# Designing a nanobody against a poplar ribosomal protein

The target is a Populus protein containing a ribosomal protein eL8/eL30/eS12/Gadd45 domain. Its site combines a helix face, a neighbouring strand and a loop near the C-terminus.

Target sequence: MVTAKKTKKTHESINNRLALVMKSGKYTLGYKTVLKSLRSSKGKLILLSNNCPPLRKSEIEYYAMLAKVGVHHYNGNNVDLGTACGKYFRVSCLSIVDAGDSDIIKTVPGDH

Starting nanobody (VHH, 123 residues): EVQLVESGGGLVQPGGSLRLSCAASGFTFGISIMGWFRQAPGQEREFVALIMSDSDRTDYSDSARGRFTISRDNAKNTVYLQMNSLKPEDTGVYFCAALVRVPGSGGWYSIYWGQGTQVTVSS

Co-folded model of the target and the binder:
Amino acid sequence: MVTAKKTKKTHESINNRLALVMKSGKYTLGYKTVLKSLRSSKGKLILLSNNCPPLRKSEIEYYAMLAKVGVHHYNGNNVDLGTACGKYFRVSCLSIVDAGDSDIIKTVPGDH
Amino acid sequence: EVQLVESGGGLVQPGGSLRLSCAASGFTFGISIMGWFRQAPGQEREFVALIMSDSDRTDYSDSARGRFTISRDNAKNTVYLQMNSLKPEDTGVYFCAALVRVPGSGGWYSIYWGQGTQVTVSS
């Protein structure tokens, strides 16, 4: 269990915002559905695990640029991101379609 | 202090050509995805062209394909848009864009925009 104040607060802030998306919003998990969400203009923010395969990361960033959507490189691997999503499977990438009650999209730096 | 500064816009007759430049600073240019977007009055900003850093891969909107060429010079931190066979429909403000790691953010990447350069295609 990680209890360091700075580390815990940083992970809890992002993880808490993501958990609220999972409870109250709309999202898709996995490479193919993330790309589909970007091509259909439904994805609003992309998260990538730190071990997302480089070719997949490049393709996702390519489509994020086309869709004018920000990307967060999550400080954790696909096990950590999966756990943050409330899943017992690995998640290397996800797309937030509707943040629901979460302010995760409003806190994207450098955008507005 | 990410900065993107466009130049090369102007007034041109239909069928003419222009070359836009975008000088970039404040980030690692050679690993950044760069692009050009445009906005006509009363319309949303639309995609024109995109160039990737890691594969030198390019893509274009349907309206730009075959007429426009995006390129980059990593030594000069500059991206270009060569526009040929210009049409009145190409009129608008052209924005340079980059997908860039936000300084001090710890992993957030956002799209940064230049101020734009006006392109006017009219008789």

Numbering runs sequentially along each chain and follows no antibody scheme. Every structure, gain, loss and neutral effect here is a computational estimate rather than a measurement. Each candidate is made from, and compared with, the best design so far, called the parent.

## CDR3 along the target's strand and tail

S105F changes binder Ser105, which rests against target Pro109. How does the candidate compare with the parent in binding?

Result: It is predicted to bind comparably, and the edit is dropped. Phe105 meets the same proline, so the ring seems to add little.

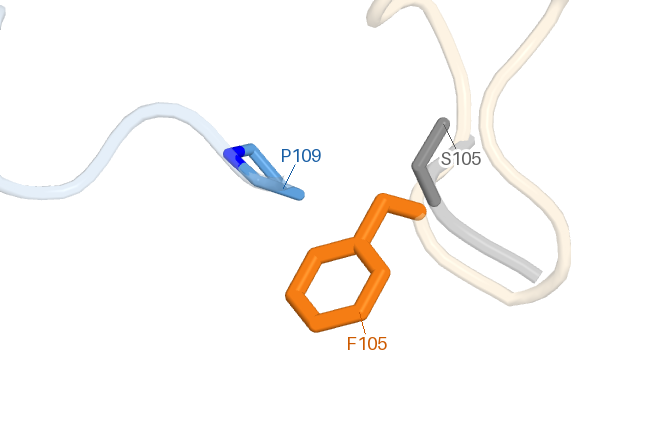
S105F beside target Pro109, with the old side chain gray, the new one orange and the target blue. Throughout, dashed lines are the polar contacts of just the one model drawn; the description keeps to bonds found in a majority of the models.

Binder Ser105 touches target Pro109, and binder Ser110 hydrogen-bonds to that proline's backbone. What does S105L+S110G do to binding?

Result: It strengthens predicted binding, and this candidate becomes the parent. Binder Leu105 keeps the proline contact, while the new glycine only grazes the target. Binder Ile111 gains a backbone hydrogen bond with target Asp111, and binder Tyr112 touches and hydrogen-bonds to target Gly110, though binder Leu50 leaves target Met65. Glycine's flexibility may let CDR3 settle against the tail, but neither edit can be credited alone.

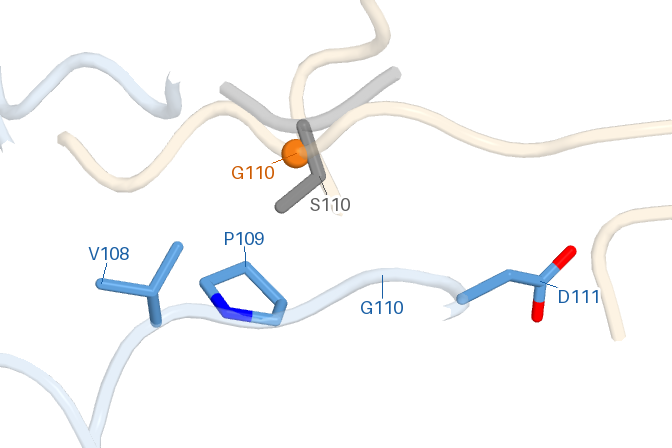
S110G beside target Val108, Pro109, Gly110 and Asp111.

Binder Tyr109 pairs its backbone with target Val71 and lies against that valine and His73. Would Y109L make a stronger or a weaker candidate?

Result: Stronger, by prediction, and the edit is carried forward. Leu109 keeps the same contacts, and binder Arg57 now touches target Tyr62. The backbone pairing evidently needs no tyrosine, but the contacts do not clearly explain the gain.

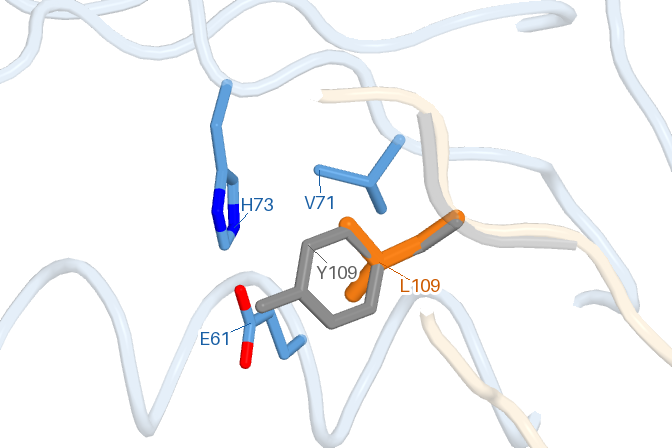
Y109L beside target Glu61, Val71 and His73.

## CDR1 and CDR3 across the helix and strand

Binder Gly35 lightly brushes target Met65. Binder Ile111 sits against target Met65 and Lys68 and pairs its backbone with target Asp111. Does G35Y+I111D show enhanced affinity over the parent?

Result: No, predicted affinity is greatly diminished, and the parent stays. No reliable bound arrangement emerges. Tyrosine may crowd the helix, or aspartate may put charge against nonpolar atoms; the two effects cannot be separated.

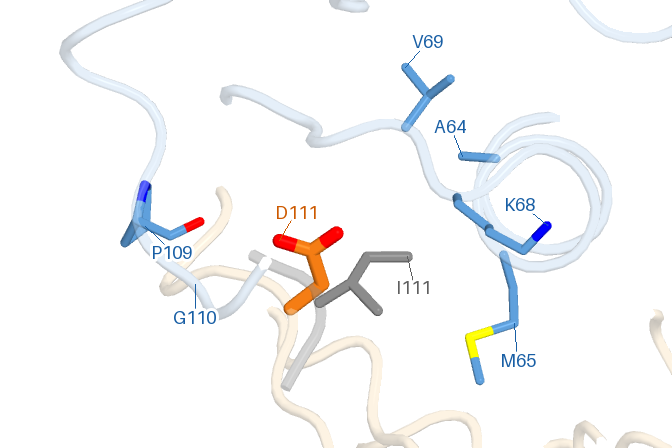
I111D laid onto the parent's pose, near target Met65, Lys68, Val69 and Pro109.

Binder Leu109 contacts target Val71 and His73. Is L109F expected to increase affinity?

Result: No; little change is expected, so leucine remains. Phe109 preserves those contacts and the backbone pairing. Binder Val102 gains contact with target Pro109 and binder Trp108 hydrogen-bonds to target His72, while binder Leu99 leaves target Glu61. These shifts may offset one another.

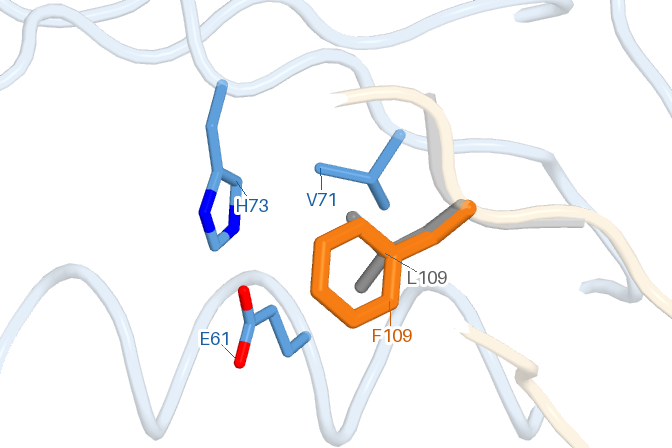
L109F beside target Glu61, Val71 and His73.

Binder Leu105 touches target Pro109, and binder Trp108 nestles among target Ile14, Leu45, His72, Val108 and Pro109. Following L105F+W108L, how does binding compare with the parent's?

Result: It is predicted to be far worse, and both edits are dropped. The binder cannot be placed with confidence. Since phenylalanine at 105 is tolerated in the starting design, loss of the broad tryptophan ring is the likelier cause, though this pair does not establish it.

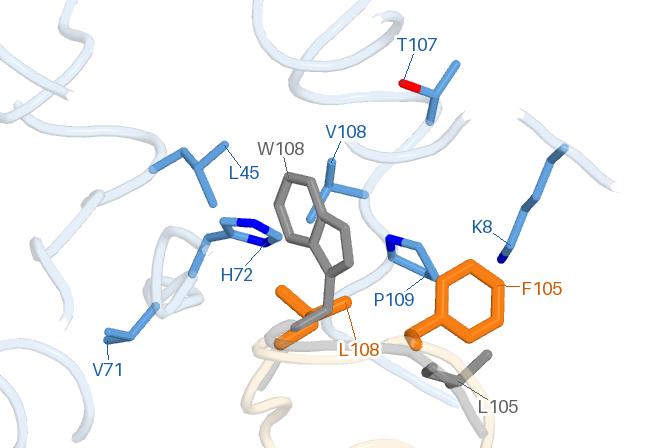
L105F+W108L near target Leu45, His72, Val108 and Pro109.

Binder Ala97, at the base of CDR3, scarcely reaches target Met65. What does A97K do to binding?

Result: It sharply weakens predicted binding, so alanine stays. There is no dependable pose to inspect, but a long, charged side chain probably fits poorly beside the nonpolar methionine.

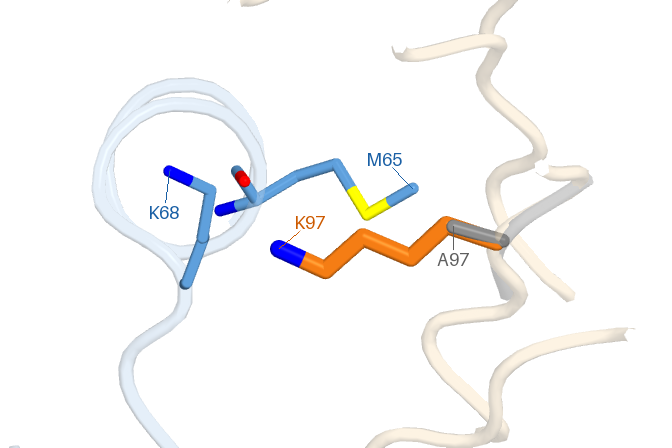
A97K laid onto the parent's pose, near target Met65 and Lys68.

## CDR2 and the target's helix

Binder Arg57 forms a salt bridge with target Glu59 and leans on target Tyr62, while binder Ala97 grazes target Met65. Would R57K+A97L make a stronger or a weaker candidate?

Result: Much weaker, by prediction, and it is set aside. Its placement on the target is uncertain. Lysine keeps the charge but lacks arginine's flat, hydrogen-bonding tip, and leucine may be too bulky at 97. Either or both could be responsible.

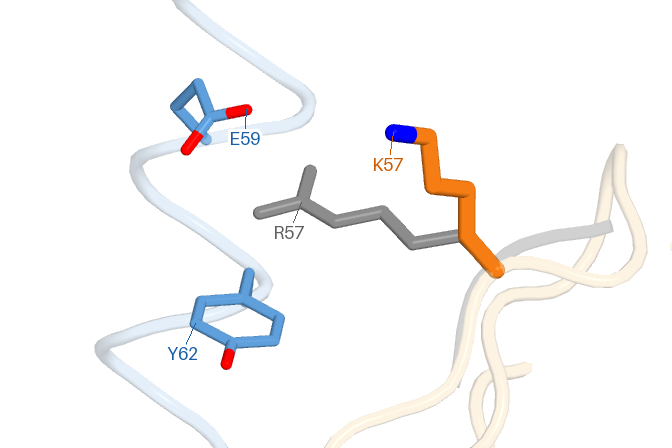
R57K laid onto the parent's pose, near target Glu59 and Tyr62.

Binder Met52 lies against target Tyr62. Does M52F show enhanced affinity over the parent?

Result: No, computed affinity is much diminished, and methionine is kept. Phe52 reaches target Ser58 as well as Tyr62, but binder Arg57 loses that tyrosine, and binder Ile111 trades target Met65 for Val69. A rigid ring may disturb a fit that flexible methionine allows.

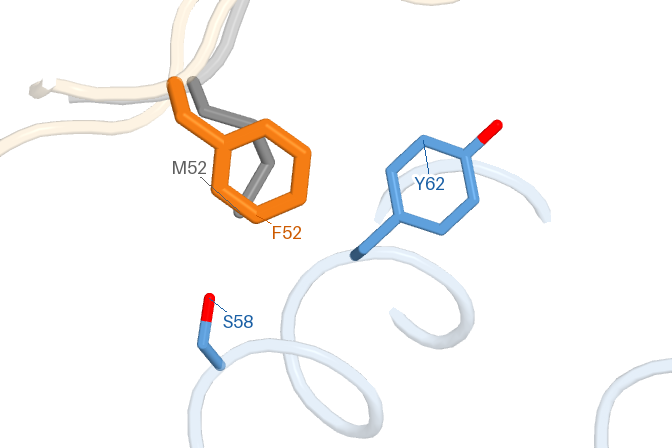
M52F beside target Ser58 and Tyr62.

Binder Asp59 both touches and hydrogen-bonds to target Tyr62. Is D59A expected to increase affinity?

Result: No; a large decrease is expected, and the parent stands. Ala59 still touches the tyrosine but loses the hydrogen bond. Binder Arg57 leaves that ring and bonds to target Ser58, and binder Ile111 again shifts from target Met65 to Val69. The aspartate's bond probably helps align CDR2 on the helix.

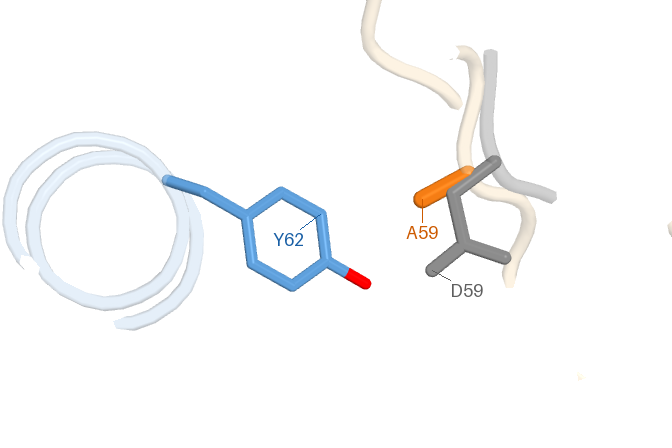
D59A beside target Tyr62.

## CDR3 at the target's histidines

Binder Gly107 makes a backbone-to-backbone hydrogen bond with target His73. Following G107Y, how does the binder compare with the parent?

Result: It is predicted to bind better and becomes the parent. Tyr107 keeps that bond, lies against target His73, and adds a hydrogen bond to it and a backbone hydrogen bond to target His72. Binder Val102 meets target Pro109, binder Leu109 takes over target Glu61 from Leu99, and binder Ile111 leaves target Met65. The gain plausibly comes from adding a polar aromatic side chain without breaking the backbone pairing.

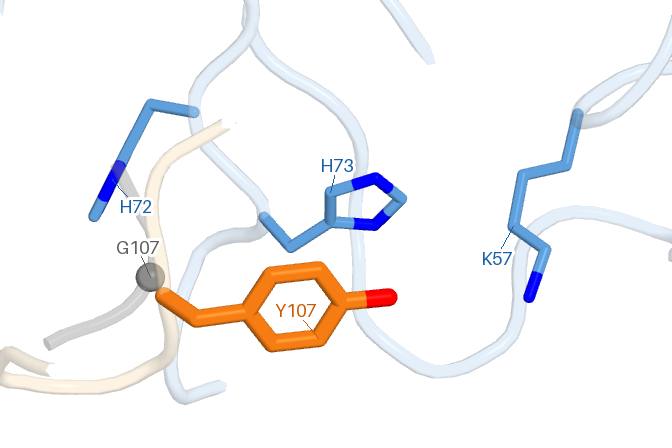
G107Y beside target Lys57, His72 and His73.

Binder Trp108 contacts target Ile14, Leu45, His72, Val108 and Pro109, and hydrogen-bonds to the histidine. What does W108L alone do to binding?

Result: It greatly weakens modelled binding, so tryptophan stays. Leu108 reaches only target His72 and Pro109, with no hydrogen bond. Leucine is hydrophobic too, but seems too small to span this patch.

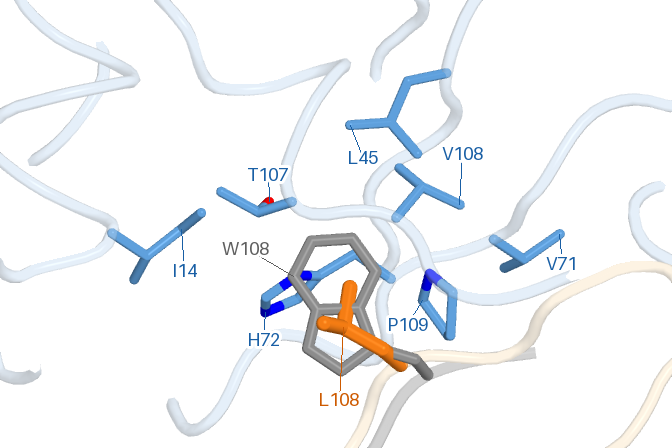
W108L among target Ile14, Leu45, His72, Val108 and Pro109.

## Charged patches on the helix and tail

Binder Arg57 pairs with target Glu59 and touches target Tyr62. Would R57Q make a stronger or a weaker candidate?

Result: Far weaker, the prediction suggests, and the edit is dropped. Gln57 finds no lasting contact, and binder Trp113 loses a backbone hydrogen bond to target Asp111. The position appears to need arginine's charge, its reach, or both.

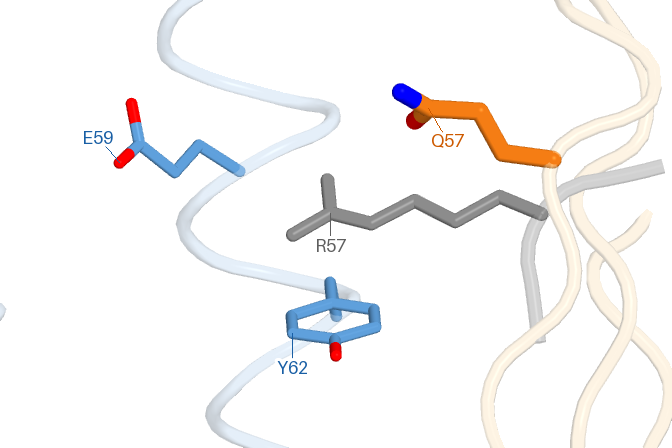
R57Q beside target Glu59 and Tyr62.

Binder Ile111 touches target Lys68 and pairs its backbone with target Asp111, while binder Tyr112 touches and hydrogen-bonds to target Gly110. Does I111R+Y112R show enhanced affinity?

Result: No, predicted affinity falls steeply, and the parent is retained. No trustworthy complex emerges. Repulsion from target Lys68 and loss of the tyrosine's contacts are both plausible, but neither edit is tested alone.

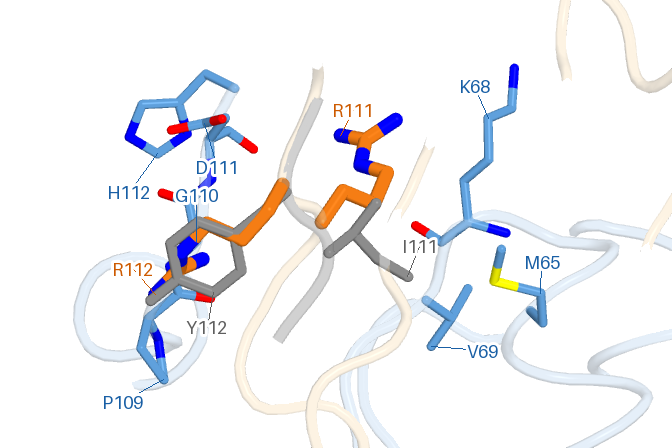
I111R+Y112R laid onto the parent's pose, near target Met65, Lys68, Gly110 and Asp111.

## CDR3 beside the strand

Binder Gly106 makes only glancing contact with target His73, Tyr74 and Asn75. Is G106Y expected to increase affinity?

Result: No; a large decrease is expected, and glycine stays. Tyr106 meets target His72, but binder Tyr112 and Trp113 lose their hydrogen bonds to the target's tail. Glycine may permit a loop shape that those distant bonds depend on.

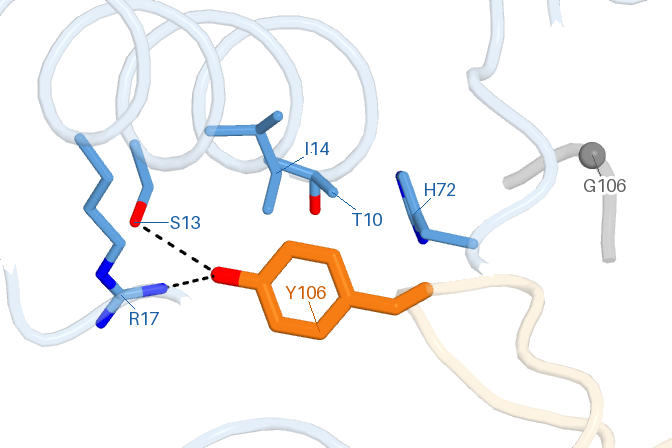
G106Y, with the parent laid onto the new pose, near target Thr10, Ser13, Ile14, Arg17 and His72.

Binder Leu109 now touches target Glu61, Val71 and His73 and pairs its backbone with the valine. Following L109F in this parent, how does binding compare?

Result: It is predicted to be far worse, so leucine is kept. Phe109 holds the backbone bond but rests only on target His73, and binder Leu50 loses target Met65. The same edit is neutral before G107Y, which suggests that binder Tyr107 leaves less room for a second ring nearby.

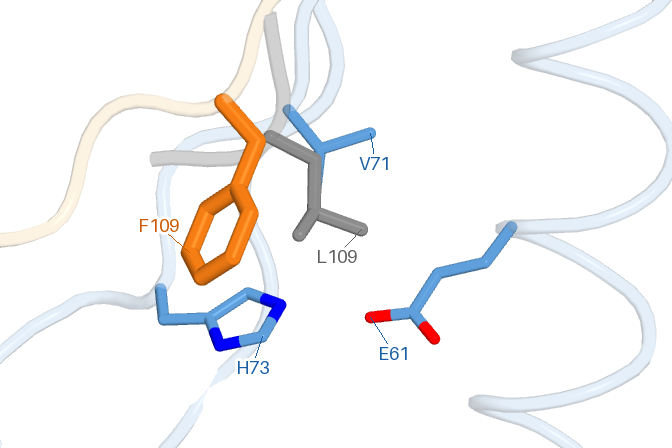
L109F beside target Glu61, Val71 and His73.

## The whole interface

The best design carries S105L+G107Y+Y109L+S110G. It is predicted to bind far better than the start, with a confidently modelled interface in which binder Leu105 now contacts target His11 and His72.

Final sequence: EVQLVESGGGLVQPGGSLRLSCAASGFTFGISIMGWFRQAPGQEREFVALIMSDSDRTDYSDSARGRFTISRDNAKNTVYLQMNSLKPEDTGVYFCAALVRVPGLGYWLGIYWGQGTQVTVSS

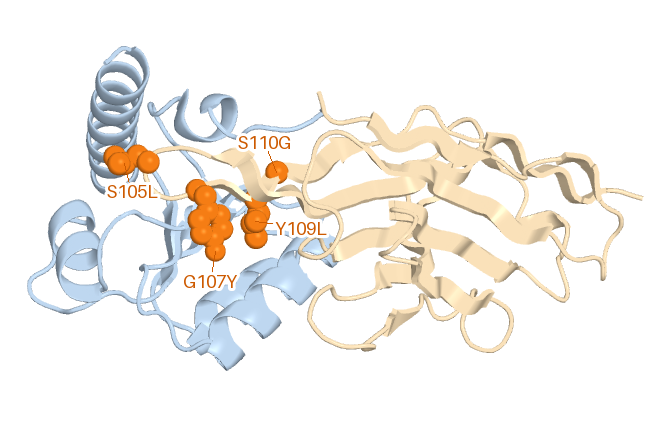
The final complex, with the target pale blue, the binder pale orange and side chains that differ from the start as orange spheres.

What does this target want from a binder? At the helix, the predictions favor binder Arg57 opposite target Glu59, with hydrogen-bonding Asp59 and flexible Met52 around target Tyr62. Along the strand, they favor backbone pairing with target Val71 and His73, supported by binder tyrosine at 107, a broad tryptophan at 108 and compact leucine at 109. Binder Leu105 and Gly110 are favored as a pair, with Ile111, Tyr112 and Trp113 holding the target's tail.

The predictions argue against shrinking binder Trp108, neutralizing Arg57, removing Asp59's hydrogen bond or placing lysine at 97. They also disfavor rings at 52, at 106 and, once Tyr107 is present, at 109. Charge at binder position 111 and extra bulk at 35 deserve caution, although both are tested only alongside other edits.